# Interface mutations in a nanobody designed against an anti-sigma factor antagonist

The target was an anti-sigma factor antagonist, a member of a protein family that helps regulate bacterial transcription.

Target sequence: MTRRSPPIQPDRGPGAFTARPRPWARGTVLTLSGELDFDAAGGLRAAVDAALTGPGVVVVLDCAGLEFCDSSGLNAILRAQARAAADGSRIELARPRPLVLRMLELTGATDAFPIREAVPG

Starting nanobody (VHH) sequence: QWQLVESGGGLVQAGGSLRLSCTASGFTLSKAMTGWYRQTAGNEREWVAFIISDILTIYADSVEGRFTISRDNAKNTVYLQMNSLKPEDTAVYYCAALKNSRRTRRLLVYWGQGTPVTVSS

Here is the predicted structure of the unmutated complex.
Amino acid sequence: MTRRSPPIQPDRGPGAFTARPRPWARGTVLTLSGELDFDAAGGLRAAVDAALTGPGVVVVLDCAGLEFCDSSGLNAILRAQARAAADGSRIELARPRPLVLRMLELTGATDAFPIREAVPG
Amino acid sequence: QWQLVESGGGLVQAGGSLRLSCTASGFTLSKAMTGWYRQTAGNEREWVAFIISDILTIYADSVEGRFTISRDNAKNTVYLQMNSLKPEDTAVYYCAALKNSRRTRRLLVYWGQGTPVTVSS
Repeated sequence: MTRRSPPIQPDRGPGAFTARPRPWARGTVLTLSGELDFDAAGGLRAAVDAALTGPGVVVVLDCAGLEFCDSSGLNAILRAQARAAADGSRIELARPRPLVLRMLELTGATDAFPIREAVPG
Repeated sequence: QWQLVESGGGLVQAGGSLRLSCTASGFTLSKAMTGWYRQTAGNEREWVAFIISDILTIYADSVEGRFTISRDNAKNTVYLQMNSLKPEDTAVYYCAALKNSRRTRRLLVYWGQGTPVTVSS
């Protein structure tokens, strides 16, 4: 009797991080999904860098689909805010889930940028 | 199991300095976000400073410029250097470590027992 392992389905995991841009009146909304960890930090940086097109830009990170964020993820978000501020722009967070919100609150990171209840239109 | 043990608290005159230490056993501090809270009588604990990553720290507005958080990974110890102390810095200071659980999607928070600091006028 021969047994075979089922194929791996790597695109089905909740850990597949994405950051999808869309424009809004003052800049870009990045719709985040999946898990923001060490492996995902580069993807977030690239998406934010692309959205920081000049001074006065507001990049909104829509966190409703962000299921997990660890210290590497928080570092990536805070570094993005520092980069935006240096360019005369800013990062705002929208709709963090309870895990992410609690982490931001407990570390004091909510003081670093506005938290929105709604994503801009 | 693991624990956090604070030390370095005491009585100091306003304008003075103290250095708090928090040593972890059973757990590697560099794998967690670590920091300090403080609590005055009759109030909730308030965050003071956190190490988010090896090079990223954040401070409450009330202590920025006067306090410095650092970590010695070889000693598994986080420090809070407190300079230019004021009577309003009088509190019990608590070390905290935050660990994300990817499996349960929960943020686990661990506390030390606290070290009292009194700043006399």

The target site combined helices and loops. The helices presented nonpolar Leu74, Leu78, Leu99, Met103 and Leu106 among polar Ser71, Asn75 and Thr107 and basic Arg79 and Arg102. The loops contributed Phe68 and the acidic residues Glu35, Asp37 and Asp70. Numbering is sequential along each chain and follows no antibody scheme.

All complexes were computer models, and all outcomes were predicted from them rather than measured. Each mutant was made from, and compared with, the current lead, which was initially the starting nanobody.

## 1. R102Y and L107I

Both mutations lay in CDR3. Binder Arg102 had formed salt bridges with target Glu35 and Asp37 and rested against Phe68, while binder Leu107 had contacted target Arg102 and Met103. The double mutant ranked lower and was set aside. Tyr102 kept only the Phe68 contact, and Ile107 met target Leu99 and Met103. Loss of the charge pairing was a plausible cause, although the two mutations were not separated.

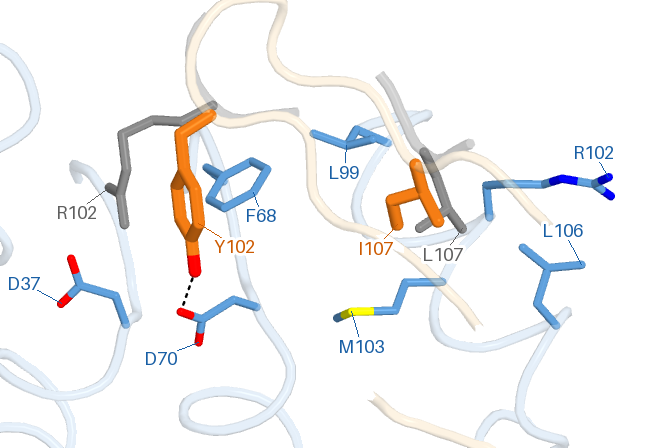
R102Y and L107I, with old side chains in gray, new ones in orange, and target residues, including Asp37, Phe68, Leu99 and Met103, in blue. Only one of the repeated predictions is pictured each time, with dashes for its possible hydrogen bonds; the discussion ignores those that don't recur across predictions.

## 2. I52W

In CDR2, Ile52 had nestled among target Leu74, Asn75, Leu78 and Thr107. Replacing it with tryptophan was predicted to diminish binding, so isoleucine stayed. The mutant could not be positioned reliably, leaving its contacts unknown. The indole ring may have been too large for the space between these helical residues.

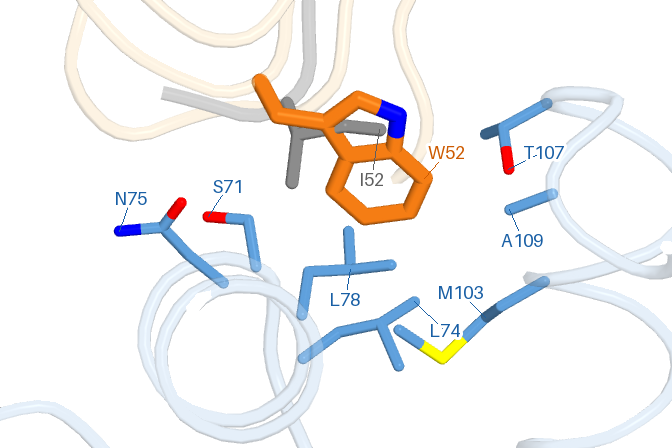
I52W beside target Leu74, Asn75, Leu78 and Thr107.

## 3. R106Q

R106Q removed a positive charge from CDR3, where binder Arg106 had only grazed target Leu99. The mutation was predicted to be neutral and was not retained. Glutamine made the same marginal contact, suggesting that the interface depended little on this side chain.

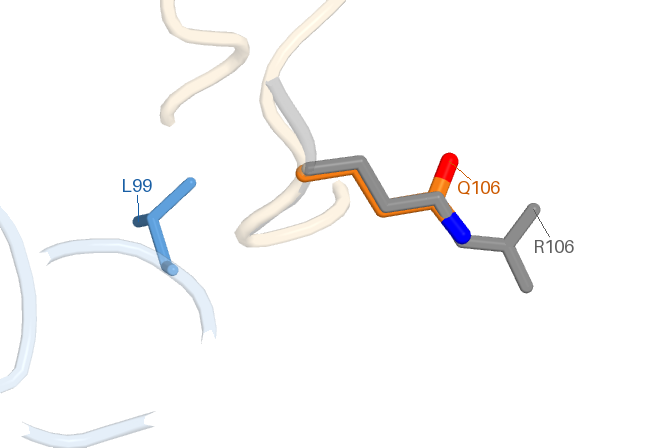
R106Q near target Leu99.

## 4. N100F and R102F

Two polar CDR3 residues became phenylalanine. Binder Asn100 had touched target Phe68 and Asp70 and hydrogen-bonded to the Cys69 backbone, and binder Arg102 had paired with target Glu35 and Asp37. This mutant ranked far below the current lead and was dropped. No dependable binding geometry emerged. Phenyl rings could supply neither the hydrogen bond nor the salt bridges, and their bulk may have added to the penalty.

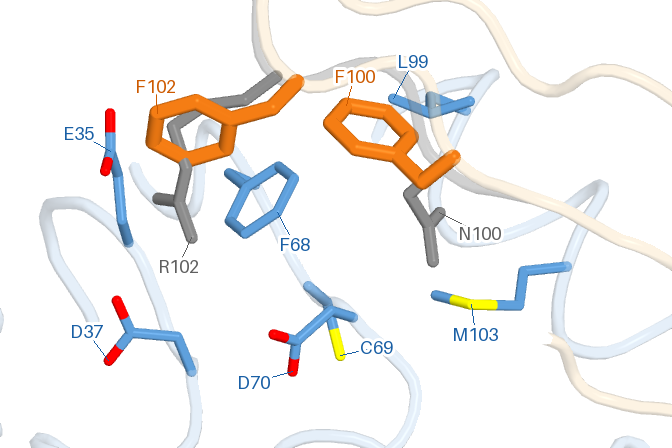
N100F and R102F with target Glu35, Asp37, Phe68, Cys69 and Asp70.

## 5. S101W

Ser101 of CDR3, which had lightly brushed target Phe68, was enlarged to tryptophan. The ranking was essentially unchanged, and serine was kept. Despite its size, Trp101 also made little contact with Phe68, so it probably pointed away from the interface.

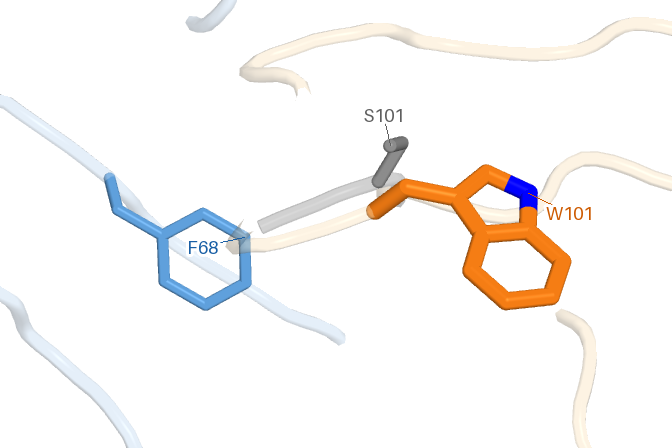
S101W near target Phe68.

## 6. L98E

L98E placed an acid in CDR3, where binder Leu98 had lain against target Leu106. It was predicted to be strongly deleterious and was rejected. The model gave no trustworthy placement for the mutant. A likely explanation was the cost of stripping water from a carboxylate next to a leucine, which offers no polar partner in return.

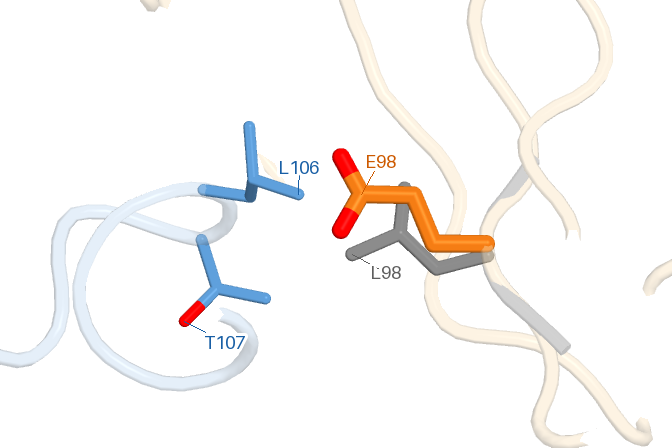
L98E, overlaid on the earlier design's pose, with target Leu106 and Thr107.

## 7. N100M

Methionine replaced binder Asn100, which had contacted target Phe68 and Asp70 and hydrogen-bonded to the Cys69 backbone. The mutation was predicted to boost binding, and the mutant became the current lead.

Met100 gave up the hydrogen bond but kept both other contacts and extended to target Leu99 and Met103. Elsewhere, binder Met33 gained contact with target Thr107 as binder Ile58 lost it, and binder Arg105 reached target Phe68. The flexible, nonpolar side chain appeared to link the target's loop to its hydrophobic helical surface, probably outweighing the lost bond.

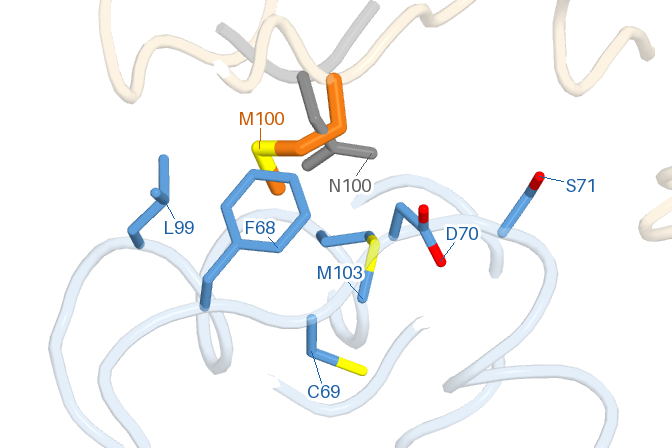
N100M among target Phe68, Cys69, Asp70, Leu99 and Met103.

## 8. S101G and R102T

Two adjacent CDR3 residues were made smaller. Ser101 had scarcely reached target Phe68, whereas binder Arg102 had leaned on that ring and formed salt bridges with target Glu35 and Asp37. The pair ranked lower and was not carried forward. Gly101 and Thr102 each only skimmed Phe68. The missing salt bridges were the likeliest cause, though glycine may also have loosened the loop.

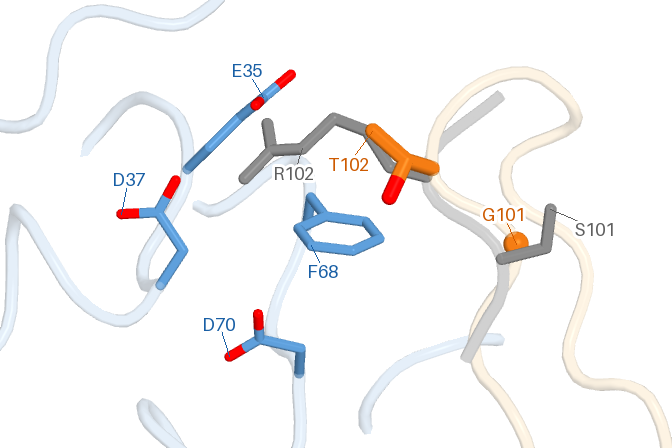
S101G and R102T with target Glu35, Asp37, Phe68 and Asp70.

## 9. I58T and M100N

Ile58 of CDR2 had sat at the fringe of target Thr107, Gly108 and Ala109, and binder Met100 had spanned target Phe68, Asp70, Leu99 and Met103. Together, I58T and M100N were predicted to be neutral, leaving the current lead in place.

Thr58 hydrogen-bonded to the Thr107 backbone and touched Gly108 and Ala109. Asn100 regained its bond to target Cys69 but lost Met103. Binder Asp54 and Ile55 engaged target Arg79, while some packing against target Asn75 and Leu106 disappeared. The new CDR2 contacts may have offset the removal of methionine, but I58T was not examined alone.

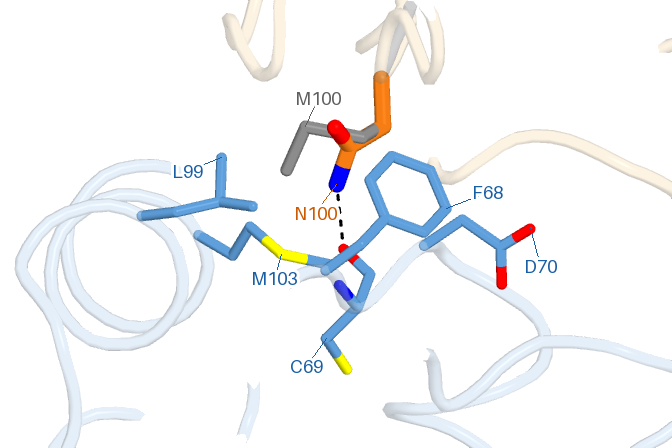
M100N with target Phe68, Cys69, Asp70, Leu99 and Met103.

## 10. R102F

Binder Arg102, the partner of target Glu35, Asp37 and Phe68, was changed to phenylalanine on its own. Predicted binding diminished, and arginine was retained. Phe102 still met Phe68 but formed no salt bridges, and binder Met100 and Arg105 lost contact with target Asp70 and Phe68, respectively. In line with the earlier tyrosine and threonine mutants, this suggested that the acidic loop favored a positive charge here.

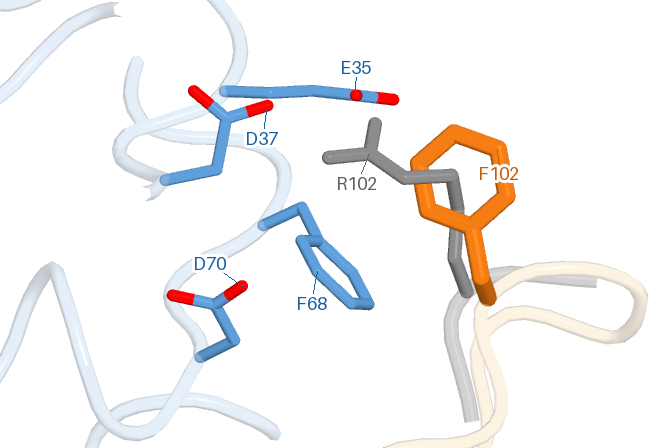
R102F beside target Glu35, Asp37, Phe68 and Asp70.

## 11. M33I and F50Y

Met33 of CDR1 had contacted target Ser71, Met103 and Thr107, and Phe50 of CDR2 had pressed against the same threonine. The M33I and F50Y combination ranked far lower and was discarded. Its position on the target was too uncertain for contacts to be assigned. Isoleucine's branching or tyrosine's hydroxyl may have disturbed the fit around Thr107, but neither could be singled out.

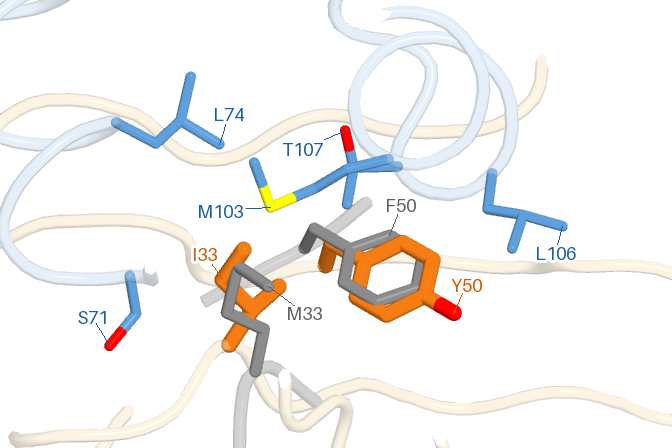
M33I and F50Y around target Ser71, Met103 and Thr107.

## 12. L107F

L107F introduced an aromatic ring where binder Leu107 had touched target Arg102 and Met103. It was predicted to diminish binding sharply, and leucine stayed. Phe107 kept both partners and added target Leu99 and Leu106. Binder Ile58 also regained target Thr107, and binder Arg105 paired with target Glu67. These added contacts did not explain the result, although the rigid ring may have strained the fit.

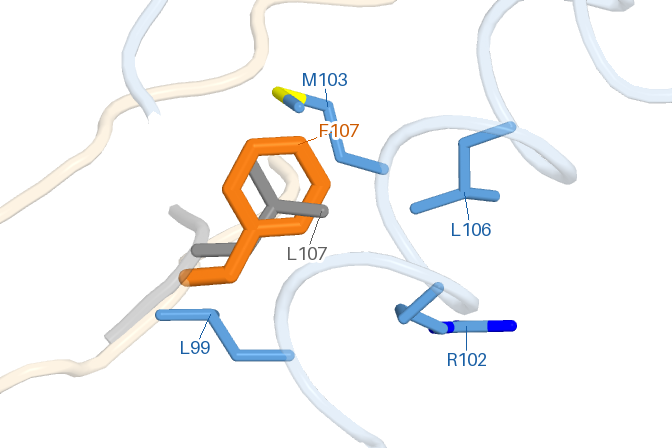
L107F against target Leu99, Arg102, Met103 and Leu106.

## 13. I55R and M100N

Ile55 of CDR2, in glancing contact with target Arg79, became arginine, and binder Met100, which had reached from target Phe68 and Asp70 to Leu99 and Met103, reverted to asparagine. The combination was predicted to be deleterious and was not adopted.

Arg55 remained at the edge of Arg79. Asn100 recovered the target Cys69 hydrogen bond but lost Leu99 and Met103. Since asparagine had already ranked below methionine, the reversion could have accounted for the decline, and any repulsion between the arginines remained uncertain.

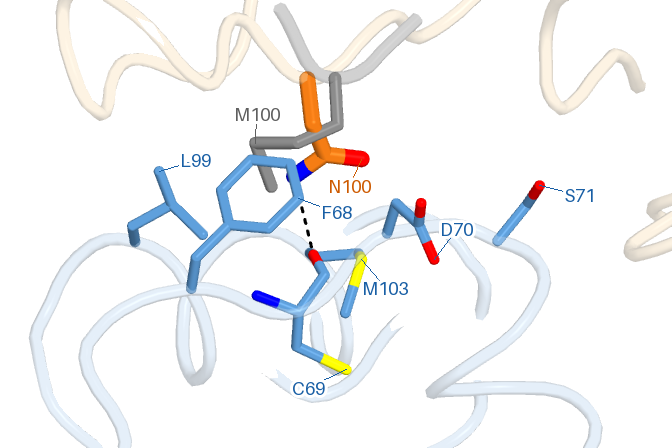
M100N near target Phe68, Cys69, Asp70, Ser71, Leu99 and Met103.

## 14. A32F and S53T

Ala32 of CDR1 had made no consistent target contact, while Ser53 of CDR2 had touched and hydrogen-bonded to target Asn75. With A32F and S53T, the mutant ranked far higher and became the current lead.

Thr53 contacted target Ser71 as well as Asn75, whereas Phe32 still had no stable partner on the target. The backbone of binder Ile55 gained a hydrogen bond to target Arg79, and binder Ile52 lost contact with target Leu78. Threonine's extra methyl group may have improved the fit against the helix, or Phe32 may have supported the binder's own loops. The gain could be credited only to the pair.

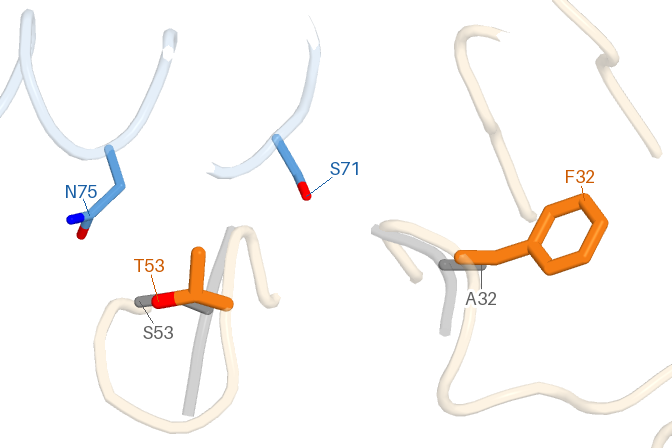
A32F and S53T with target Ser71 and Asn75.

## 15. I55D

Aspartate replaced binder Ile55, which had engaged target Arg79 through a backbone hydrogen bond. The mutation was predicted to be beneficial and was incorporated into the current lead. Asp55 preserved that bond and added a salt bridge to Arg79 and a hydrogen bond to target Asn75. A short acidic side chain probably complemented this polar, basic part of the helix better than a hydrocarbon did.

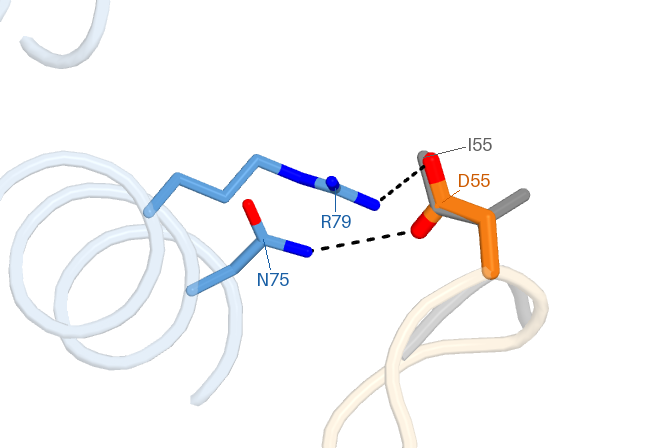
I55D beside target Asn75 and Arg79.

## 16. M100E

Binder Met100, in contact with target Phe68, Asp70, Leu99 and Met103, was exchanged for glutamate, which is similar in length. The mutant ranked below the current lead and was set aside. Glu100 retained Phe68 and Asp70 but lost both nonpolar helical partners, and its carboxylate lay close to that of Asp70. Charge repulsion and reduced hydrophobic contact probably both contributed.

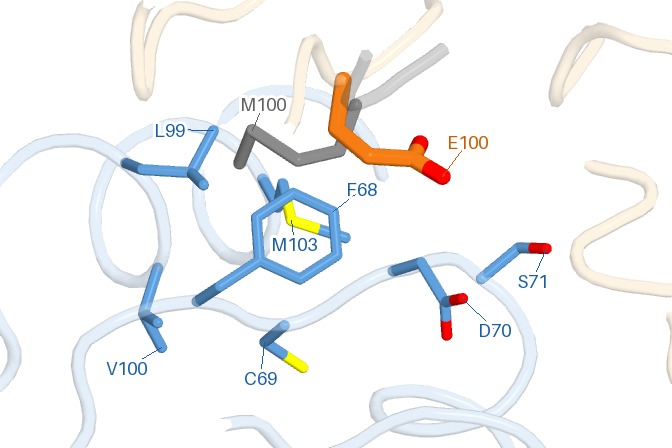
M100E among target Phe68, Asp70, Leu99 and Met103.

## 17. M100W

M100W put a bulky aromatic residue where binder Met100 had bridged target Phe68, Asp70, Leu99 and Met103. A large loss of binding was predicted, so methionine remained. Trp100 touched only Phe68 and Leu99, and binder Arg105 lost its contact with Phe68. Hydrophobicity alone seemed insufficient, as the rigid indole presumably could not follow the path of a slender methionine.

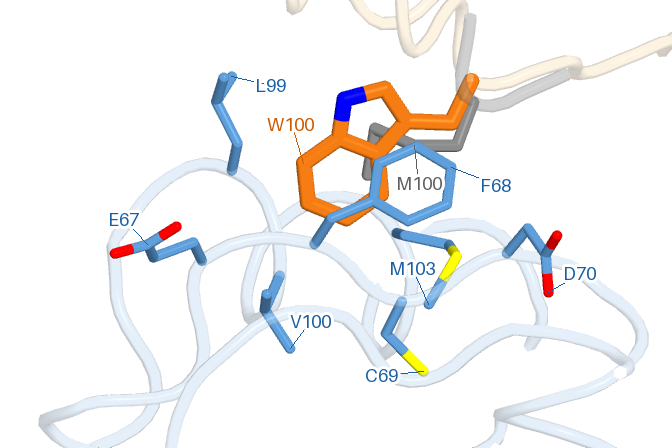
M100W with target Phe68, Asp70, Leu99 and Met103.

## 18. R105A

Arg105 of CDR3, which had formed a salt bridge with target Glu35 and rested on Phe68, was truncated to alanine. The mutant ranked about level with the current lead and did not replace it. Ala105 lost both interactions and only brushed target Leu99, while binder Val109 gained contact with target Leu106. The salt bridge may have been dispensable because binder Arg102 also paired with Glu35.

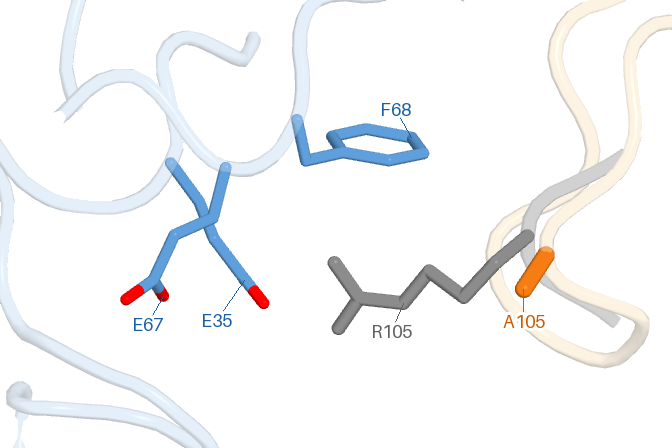
R105A near target Glu35, Glu67 and Phe68.

## The best design and what the target favored

The best design carried A32F, S53T, I55D and N100M. It ranked far higher than the starting nanobody, and its interface was modeled with confidence.

Final sequence: QWQLVESGGGLVQAGGSLRLSCTASGFTLSKFMTGWYRQTAGNEREWVAFIITDDLTIYADSVEGRFTISRDNAKNTVYLQMNSLKPEDTAVYYCAALKMSRRTRRLLVYWGQGTPVTVSS

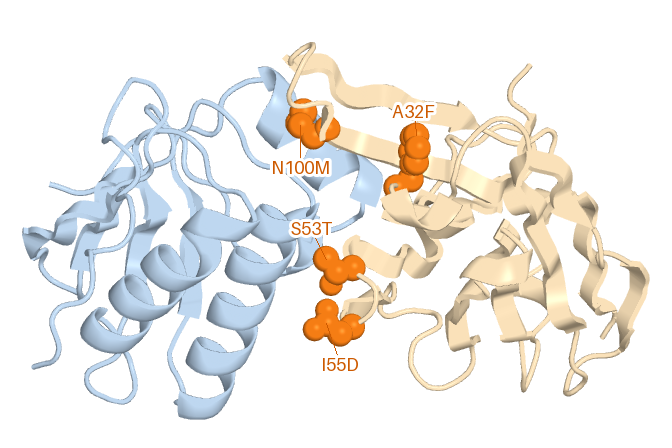
The final complex, with the target in pale blue, the binder in pale orange, and side chains that differ from the start as orange spheres.

In CDR3, the predictions favored arginine at position 102, facing target Glu35 and Asp37, and a flexible, nonpolar methionine at 100, reaching from target Phe68 to Leu99 and Met103. Leucine was preferred at binder positions 98 and 107, against target Leu106 and Met103, respectively. Binder positions 101, 105 and 106 tolerated the single mutations tried.

In CDR2, the predictions favored a compact aliphatic residue at 52 and aspartate at 55, opposite target Asn75 and Arg79. Threonine at 53 was favored in combination with phenylalanine at 32 in CDR1. Binder Met33 and Phe50 were best kept as a pair against target Thr107. Binder Tyr37, Trp47 and Leu56 also lined the modeled interface but were not varied.

The predictions argued against acids at binder positions 98 and 100, loss of the positive charge at 102, and aromatic bulk at 52, 100 or 107. Overall, they favored side chains matched to the local charge and available space over those that were simply larger or touched more of the target.